# A minibinder on the helices and loops of a DUF596 protein

The binder covers a patch of short helical stretches and loops, reaching to the C-terminus, on a DUF596 domain-containing protein from Betaproteobacteria. All structures here are computed, and the effect of each change is inferred from a prediction rather than measured.

Target sequence: MKIDHIEDILRCSFGLWISGLFSAISGWNSGITFQEQREAFFGLLEQLLNEGKIKFCPPNEFWREGYDVWDADADTILEYLRSRWPIGASSEKDVSLTNYFYDMPAILWVAPDGTLHGS

Starting binder: MDLKEQVITALENFKQVAEEKGDDDYIEAFEILANVAIEEDDEKELRAALRKLNRAIRKMLKQ

In silico complex, binder last:
């Protein structure tokens, strides 16, 4: 694992919009580069999807009570998310990255009892 | 960014989107909400402020 404090990152990010997870990685790991943060972000998404700890709503839908869950495997979801990453983004304050996160499919956090928690 | 910095950034994003949309009616209210959470520096309050700010931003962007 290239980054530390995974348990703290997940605890503080649970139930927040997906950009919170991205931000928490650098918040708990001072000194990592933006590229390292991006790679850790997608690596963590892959892990959480494979472990069943997160799900997503379908693209262009936002979470609400009675929502649909995107019925796709982790690789399909990750390819969708990676393919839309703004190529020129170099910091968390780039407008293109801000827009990317607000346009992402809604993340659904899976609690230990199996309930889904949107943001 | 830590949670405090995330709230600061979300407030900045909110203000920018509100200005672009010409909808500044709620800027003062969200400034107060964000500043209270920042002053309390409490994880629960910071998370609550962040959820409210990001929901408001997403709502404006879908208009």

In the starting model, the binder's N-terminal loop and helix 1 lie by target S23, S26 and E92. Its helix 3 runs from target R11, past the loop holding L16 and W17, to Y102. Each mutant is built on the running best and compared with it. Changes always refer to the binder.

## The N-terminal loop and its neighboring helices

Q: What does D2Q, in the N-terminal loop, do?

A: The mutant ranks far worse. Binder D2 only grazes target G27, whereas glutamine lies against target A24, G27 and W28. Binder L3 and Q6 gain contacts too, but M1 loses its hydrogen bonds to target S23 and S26. The new contacts seem a poor trade for that anchor.

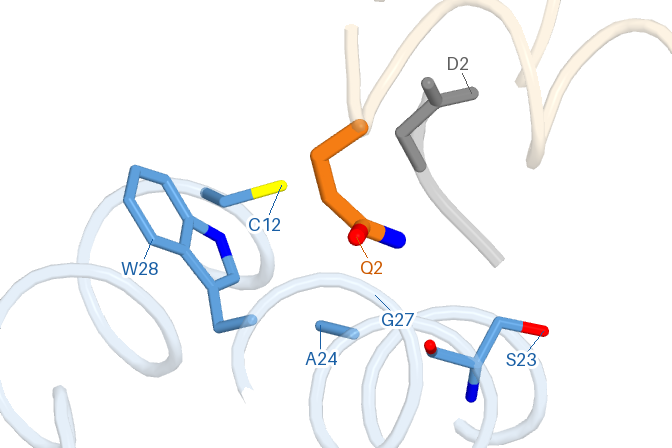
D2Q near target S23, A24, G27 and W28, with the old side chain gray, the new one orange and target residues blue. Throughout, dashed lines are the polar contacts of just the one model drawn; the description keeps to bonds found in a majority of the models.

Q: How do L50S, R58N and L61M fare together in helix 3?

A: They rank far worse, and the model cannot place the binder with confidence. Binder L50 sits at the edge of target L16, R58 rests on target W17 and Y102, and L61 also meets Y102. Shorter, polar side chains at 50 and 58 may leave these hydrophobic surfaces uncovered, though no single change can be blamed.

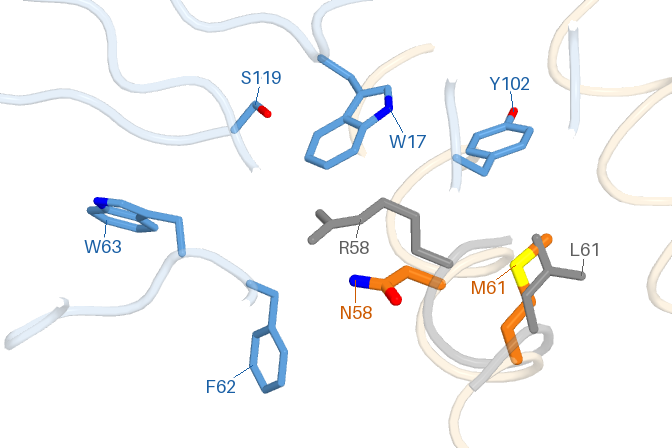
R58N and L61M, overlaid on the earlier pose, near target W17 and Y102.

Q: What follows from Q16R in helix 1?

A: It ranks far worse. Binder Q16 has no lasting target contact, while arginine reaches target K93 and V95 and hydrogen-bonds to T98 and the K93 backbone. Binder N13 also gains contacts, with target T98 and Y102. However, binder M1 loses its hydrogen bonds and its contact with target E92, which may outweigh the gains.

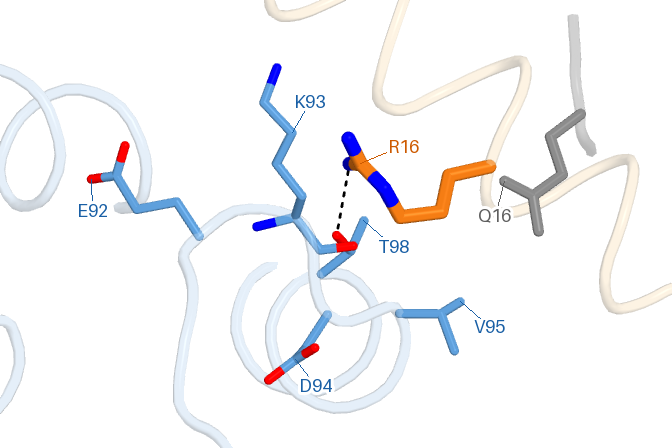
Q16R near target K93, V95 and T98.

Q: What if Q16R comes with R47K and N54D in helix 3?

A: This mutant ranks better and becomes the running best, carrying all three changes forward. Binder R16 now simply rests on target V95, and the N-terminal anchor survives. K47 keeps arginine's hydrogen bonds to the backbone of target C12 and F14 and adds one to R11, plausibly because its compact ammonium group fits among the carbonyls. Binder D54 keeps the hydrogen bond to target Y102 and adds contact with W17. Binder L3 and L50 also settle against target C12 and L16, respectively. Since Q16R alone ranks far worse, the helix 3 changes appear to matter, but their shares cannot be separated.

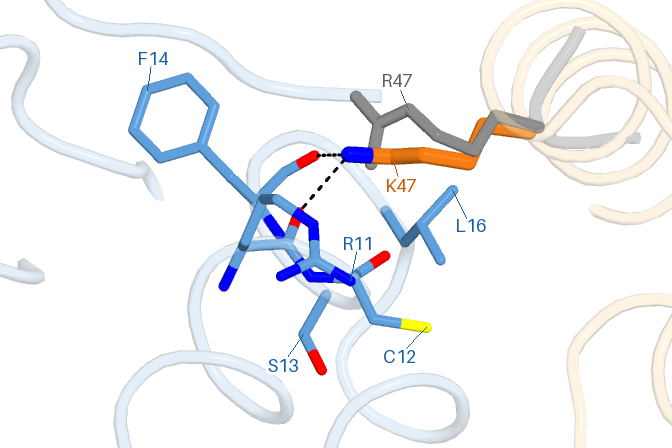
R47K beside target R11, C12, F14 and L16.

## Around the start of helix 1

Q: How does L3I, in helix 1, compare?

A: It ranks about the same and is not kept. Binder L3 touches target C12, and isoleucine, which branches closer to the backbone, makes no steady contact. That contact therefore seems to contribute little.

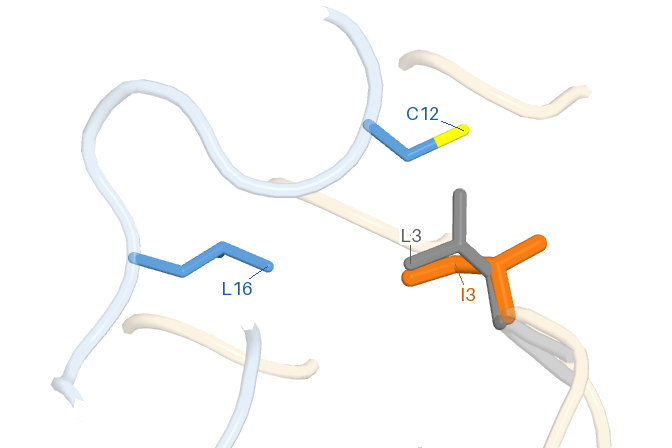
L3I near target C12 and L16.

Q: What happens with D2V in the loop, plus K47Y and R58D in helix 3?

A: The result ranks far worse, with no reliable placement. Tyrosine cannot reproduce the way binder K47 bonds to the target backbone at R11, C12 and F14. Aspartate lacks the reach of binder R58, which spans target W17 and Y102 and bonds to the S119 backbone. Either loss could be responsible, as could the valine at position 2.

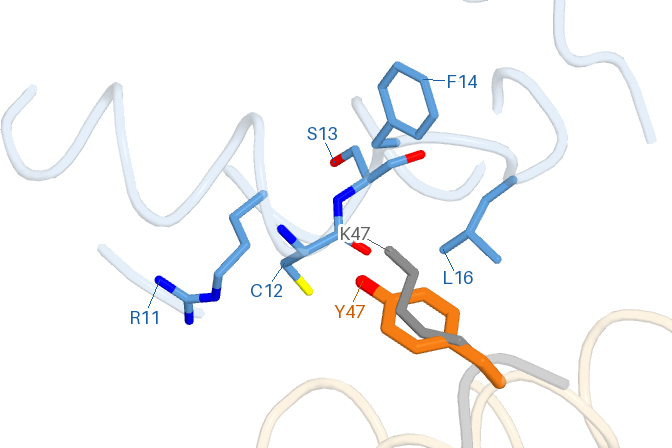
K47Y, overlaid on the earlier pose, beside target R11, C12, F14 and L16.

Q: And M1S in the loop, N13A in helix 1 and L50S in helix 3?

A: This combination ranks far worse and leaves the binder's position uncertain. All three side chains shrink. Binder M1 lies against target S23 and E92, N13 brushes target T98, and L50 covers target L16. Lost nonpolar surface is a plausible cause, but it cannot be traced to one site.

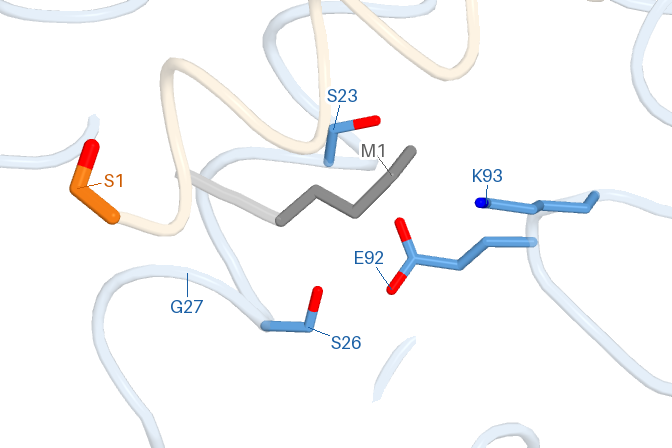
M1S, overlaid on the earlier pose, near target S23, S26 and E92.

Q: What does M1L do by itself?

A: It ranks better, and L1 joins the running best. Leucine keeps the backbone-mediated hydrogen bonds to target S23 and S26 and the contact with E92, although it no longer nestles against S23. Binder N13 moves into contact with target T98. A less flexible hydrophobic side chain may steady the terminus, but the contacts alone do not clearly explain the gain.

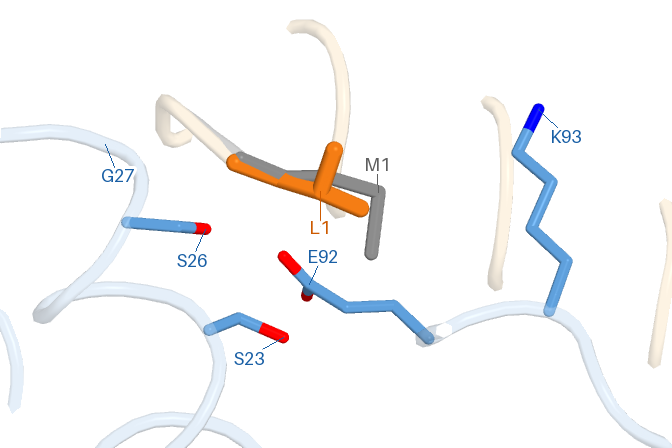
M1L near target S23, S26 and E92.

Q: What about L1F and L3M near the N-terminus, with R55M in helix 3?

A: Together they rank far worse. Binder F1 lies against target C12, A24, G27 and W28 instead of anchoring at S23, S26 and E92, which suggests the ring is ill suited to leucine's site. Binder M3 still meets target C12. M55 gives up arginine's faint contact with target S119, and binder R58 loses its bond there. Binder K62 gains a salt bridge to target D103, which evidently does not compensate.

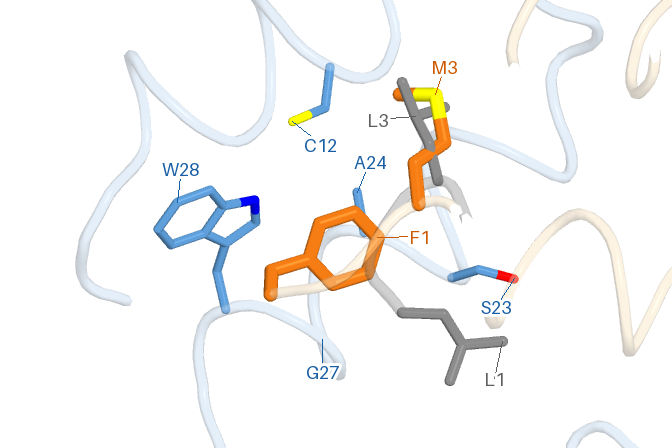
L1F and L3M near target C12, A24, G27 and W28, with the old binder overlaid on the new pose.

## The two ends of the binder

Q: How does L61K, near the end of helix 3, fare?

A: It ranks far worse, and no dependable pose emerges. Binder L61 rests on target Y102. The likely reading is that a flexible, charged lysine is a poorer partner for that aromatic ring than leucine.

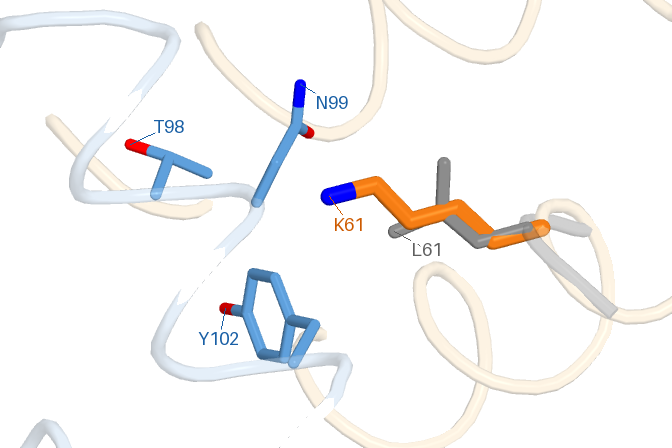
L61K, overlaid on the earlier pose, near target N99 and Y102.

Q: What does D2Q do now that position 1 is leucine?

A: Again it ranks far worse. Binder Q2 trades aspartate's glancing contact with target G27 for a place against A24, G27 and W28, while binder L1 loses target S23, S26 and E92. Glutamine seems to draw the terminus out of position whether methionine or leucine precedes it.

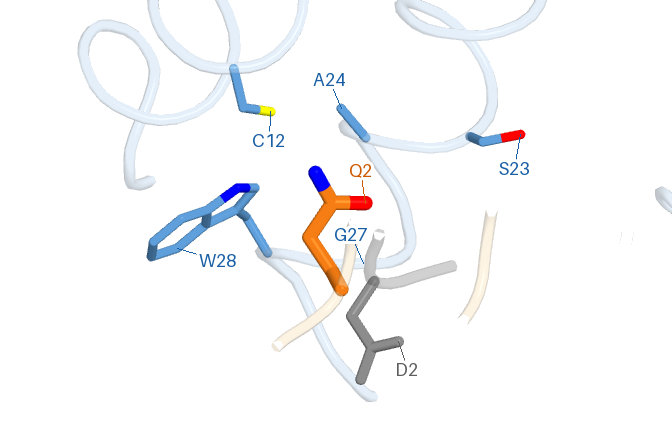
D2Q near target S23, A24, G27 and W28.

Q: What if D2Q is combined with Q6L in helix 1 and L61K in helix 3?

A: The mutant ranks far worse. Binder L6 touches target S23, as Q6 does, and K61 here stays on target Y102 and hydrogen-bonds to N99. Binder Q2 meets target A24, and L1 again loses its anchor. D2Q and L61K each rank far worse alone, so this says little about Q6L.

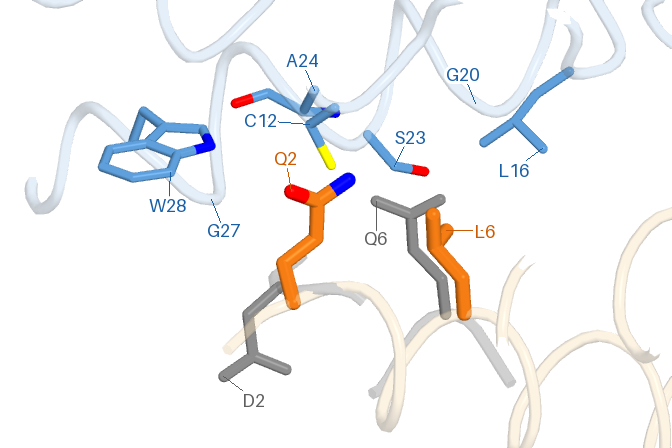
Q6L and D2Q near target G20, S23, A24 and W28.

Q: And D2Q with E20Q in helix 1 and L33I in helix 2?

A: These also rank far worse. Binder positions 20 and 33 start with no steady target contact; Q20 only skims target V95, and I33 gains nothing. Binder Q2 bonds to the target S23 backbone and lies against A24, G27 and W28, while L1 comes loose. Even with new hydrogen bonds from binder N13 and R16 to target T98, the outcome matches D2Q alone.

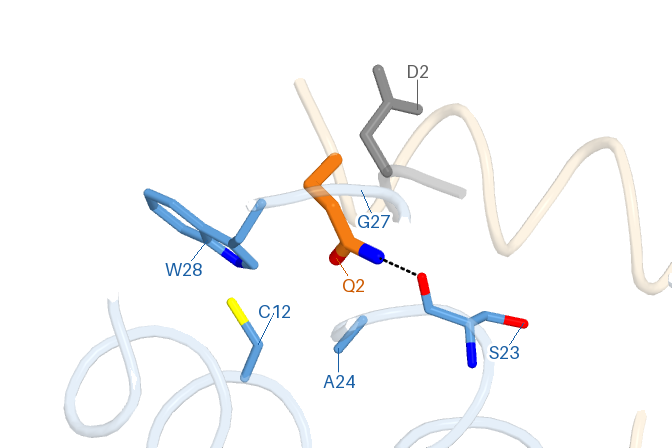
D2Q beside target S23, A24, G27 and W28.

## Along the faces of helices 1 and 3

Q: What comes of E43S, R51N and R55H in helix 3?

A: They rank far worse, with no convincing placement. Serine cannot form the salt bridge that binder E43 makes with target R11. Asparagine is probably too short to replace binder R51, which bonds to the backbone of target G15 and G118 and lies along L16 and S119. Binder R55 only grazes target S119, making it a weaker suspect, though none is tested alone.

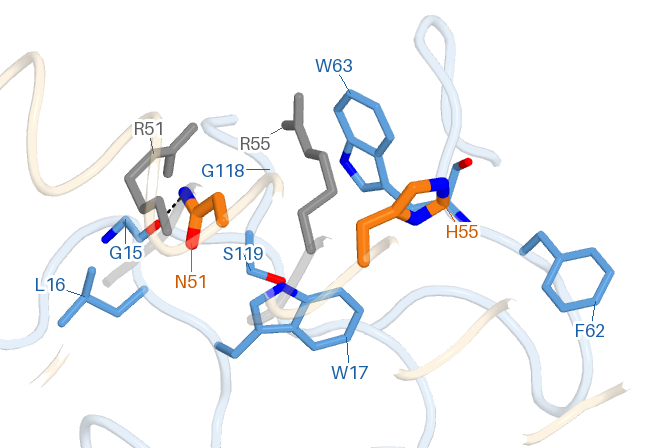
R51N and R55H, overlaid on the earlier pose, near target G15, L16, G118 and S119.

Q: How does T9D, in helix 1, compare?

A: It ranks far worse. Both threonine and aspartate make only slight contact with target K93, so the opposite charges yield no salt bridge. The contacts do not explain the drop.

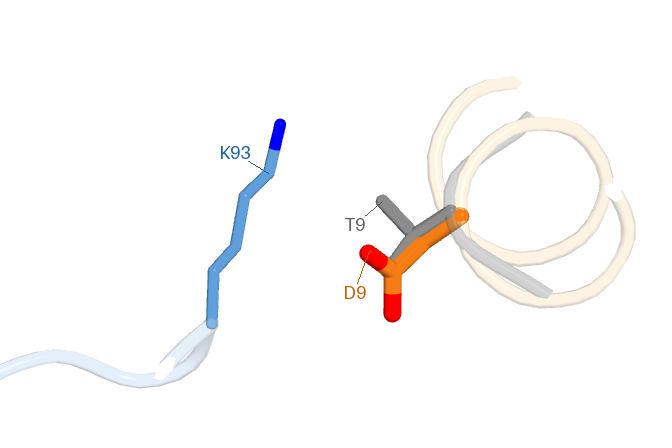
T9D near target K93.

Q: What about L1M in the loop, with E12K and R16Q in helix 1?

A: This mutant ranks far worse, and its pose shifts. Binder M1 keeps the terminal anchor, but K12 loses glutamate's salt bridge to target K93, and Q16 lets go of target V95. Binder N13, R51 and D54 lose contact with target T98, S119 and W17, respectively. Repulsion between the lysines may contribute, although the two reversions, including the undoing of the favorable M1L, could also count.

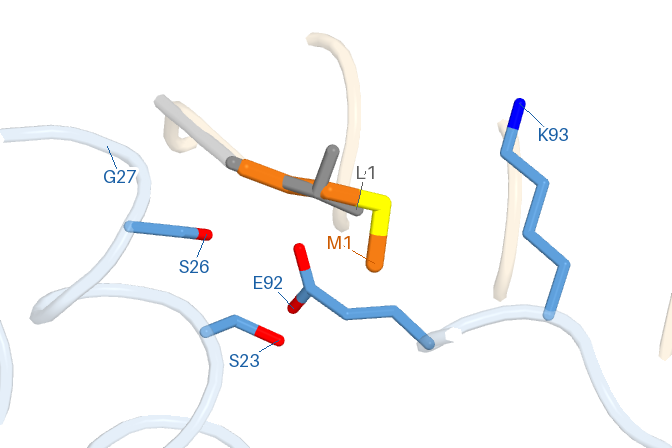
L1M near target S23, S26 and E92.

Q: What happens with D2E in the loop, plus R51Y and I57L in helix 3?

A: They rank far worse, and the model finds no pose it trusts. Tyrosine is unlikely to match the hydrogen bonds from binder R51 to target G15 and G118. The other changes look milder, but D2E lengthens a side chain beside the anchor, and I57L reshapes one resting on target Y102. Any of them may be involved.

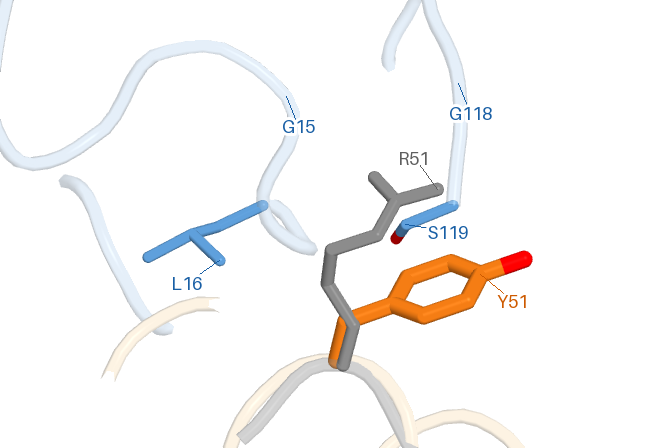
R51Y, overlaid on the earlier pose, near target G15, L16, G118 and S119.

Q: How do L1S in the loop, R16Y in helix 1 and I57L in helix 3 fare?

A: The set ranks far worse, with the binder's placement unresolved. Serine removes the hydrophobic bulk that binder L1 sets against target E92. Tyrosine puts a rigid ring where binder R16 meets target V95, and I57L alters the contact with target Y102. Their effects cannot be told apart.

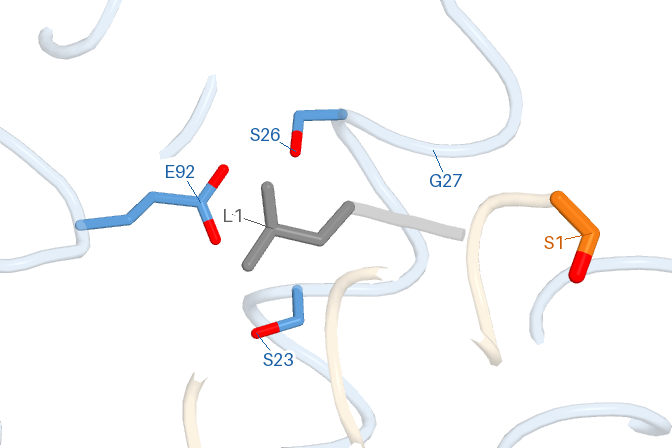
L1S, overlaid on the earlier pose, near target S23, S26 and E92.

## What this target wants

The overall best carries M1L, Q16R, R47K and N54D. It ranks far better than the start, and its interface is predicted with confidence.

Final binder: LDLKEQVITALENFKRVAEEKGDDDYIEAFEILANVAIEEDDEKELKAALRKLDRAIRKMLKQ

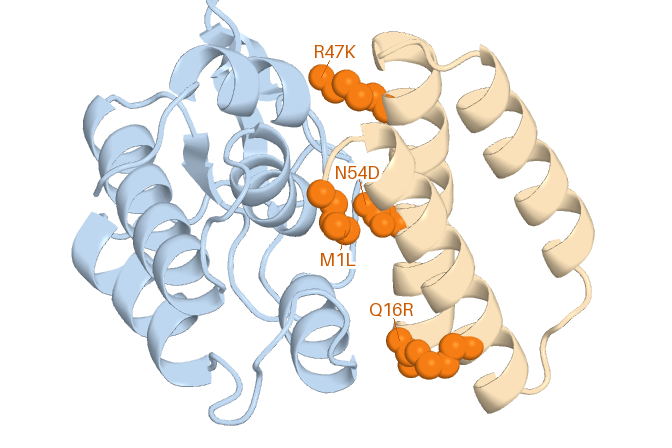
The final complex, with the target pale blue, the binder pale orange and the side chains that differ from the start as orange spheres.

The predictions favor an N-terminus anchored to target S23, S26 and E92, with leucine preferred to methionine at binder position 1 and aspartate kept at 2. Along helix 1, they favor keeping T9, an acidic residue at 12 opposite target K93, and R16 on target V95, the last only in company with the helix 3 changes. Position 3 accepts leucine or isoleucine.

Helix 3 carries much of the modelled interface. Binder E43 pairs with target R11, while the long, basic K47 and R51 donate hydrogen bonds to the target backbone. Binder L50 covers target L16. Around target Y102, the favored set is a hydrogen-bonding D54, hydrophobic I57 and L61, and a long R58 that also meets target W17. Much of this evidence comes from combined changes, so individual preferences remain tentative.

The predictions argue against glutamine at 2, aspartate at 9 and lysine at 61, and less directly against shortening the long side chains of helix 3. Above all, they disfavor new contacts that come at the cost of the N-terminal anchor.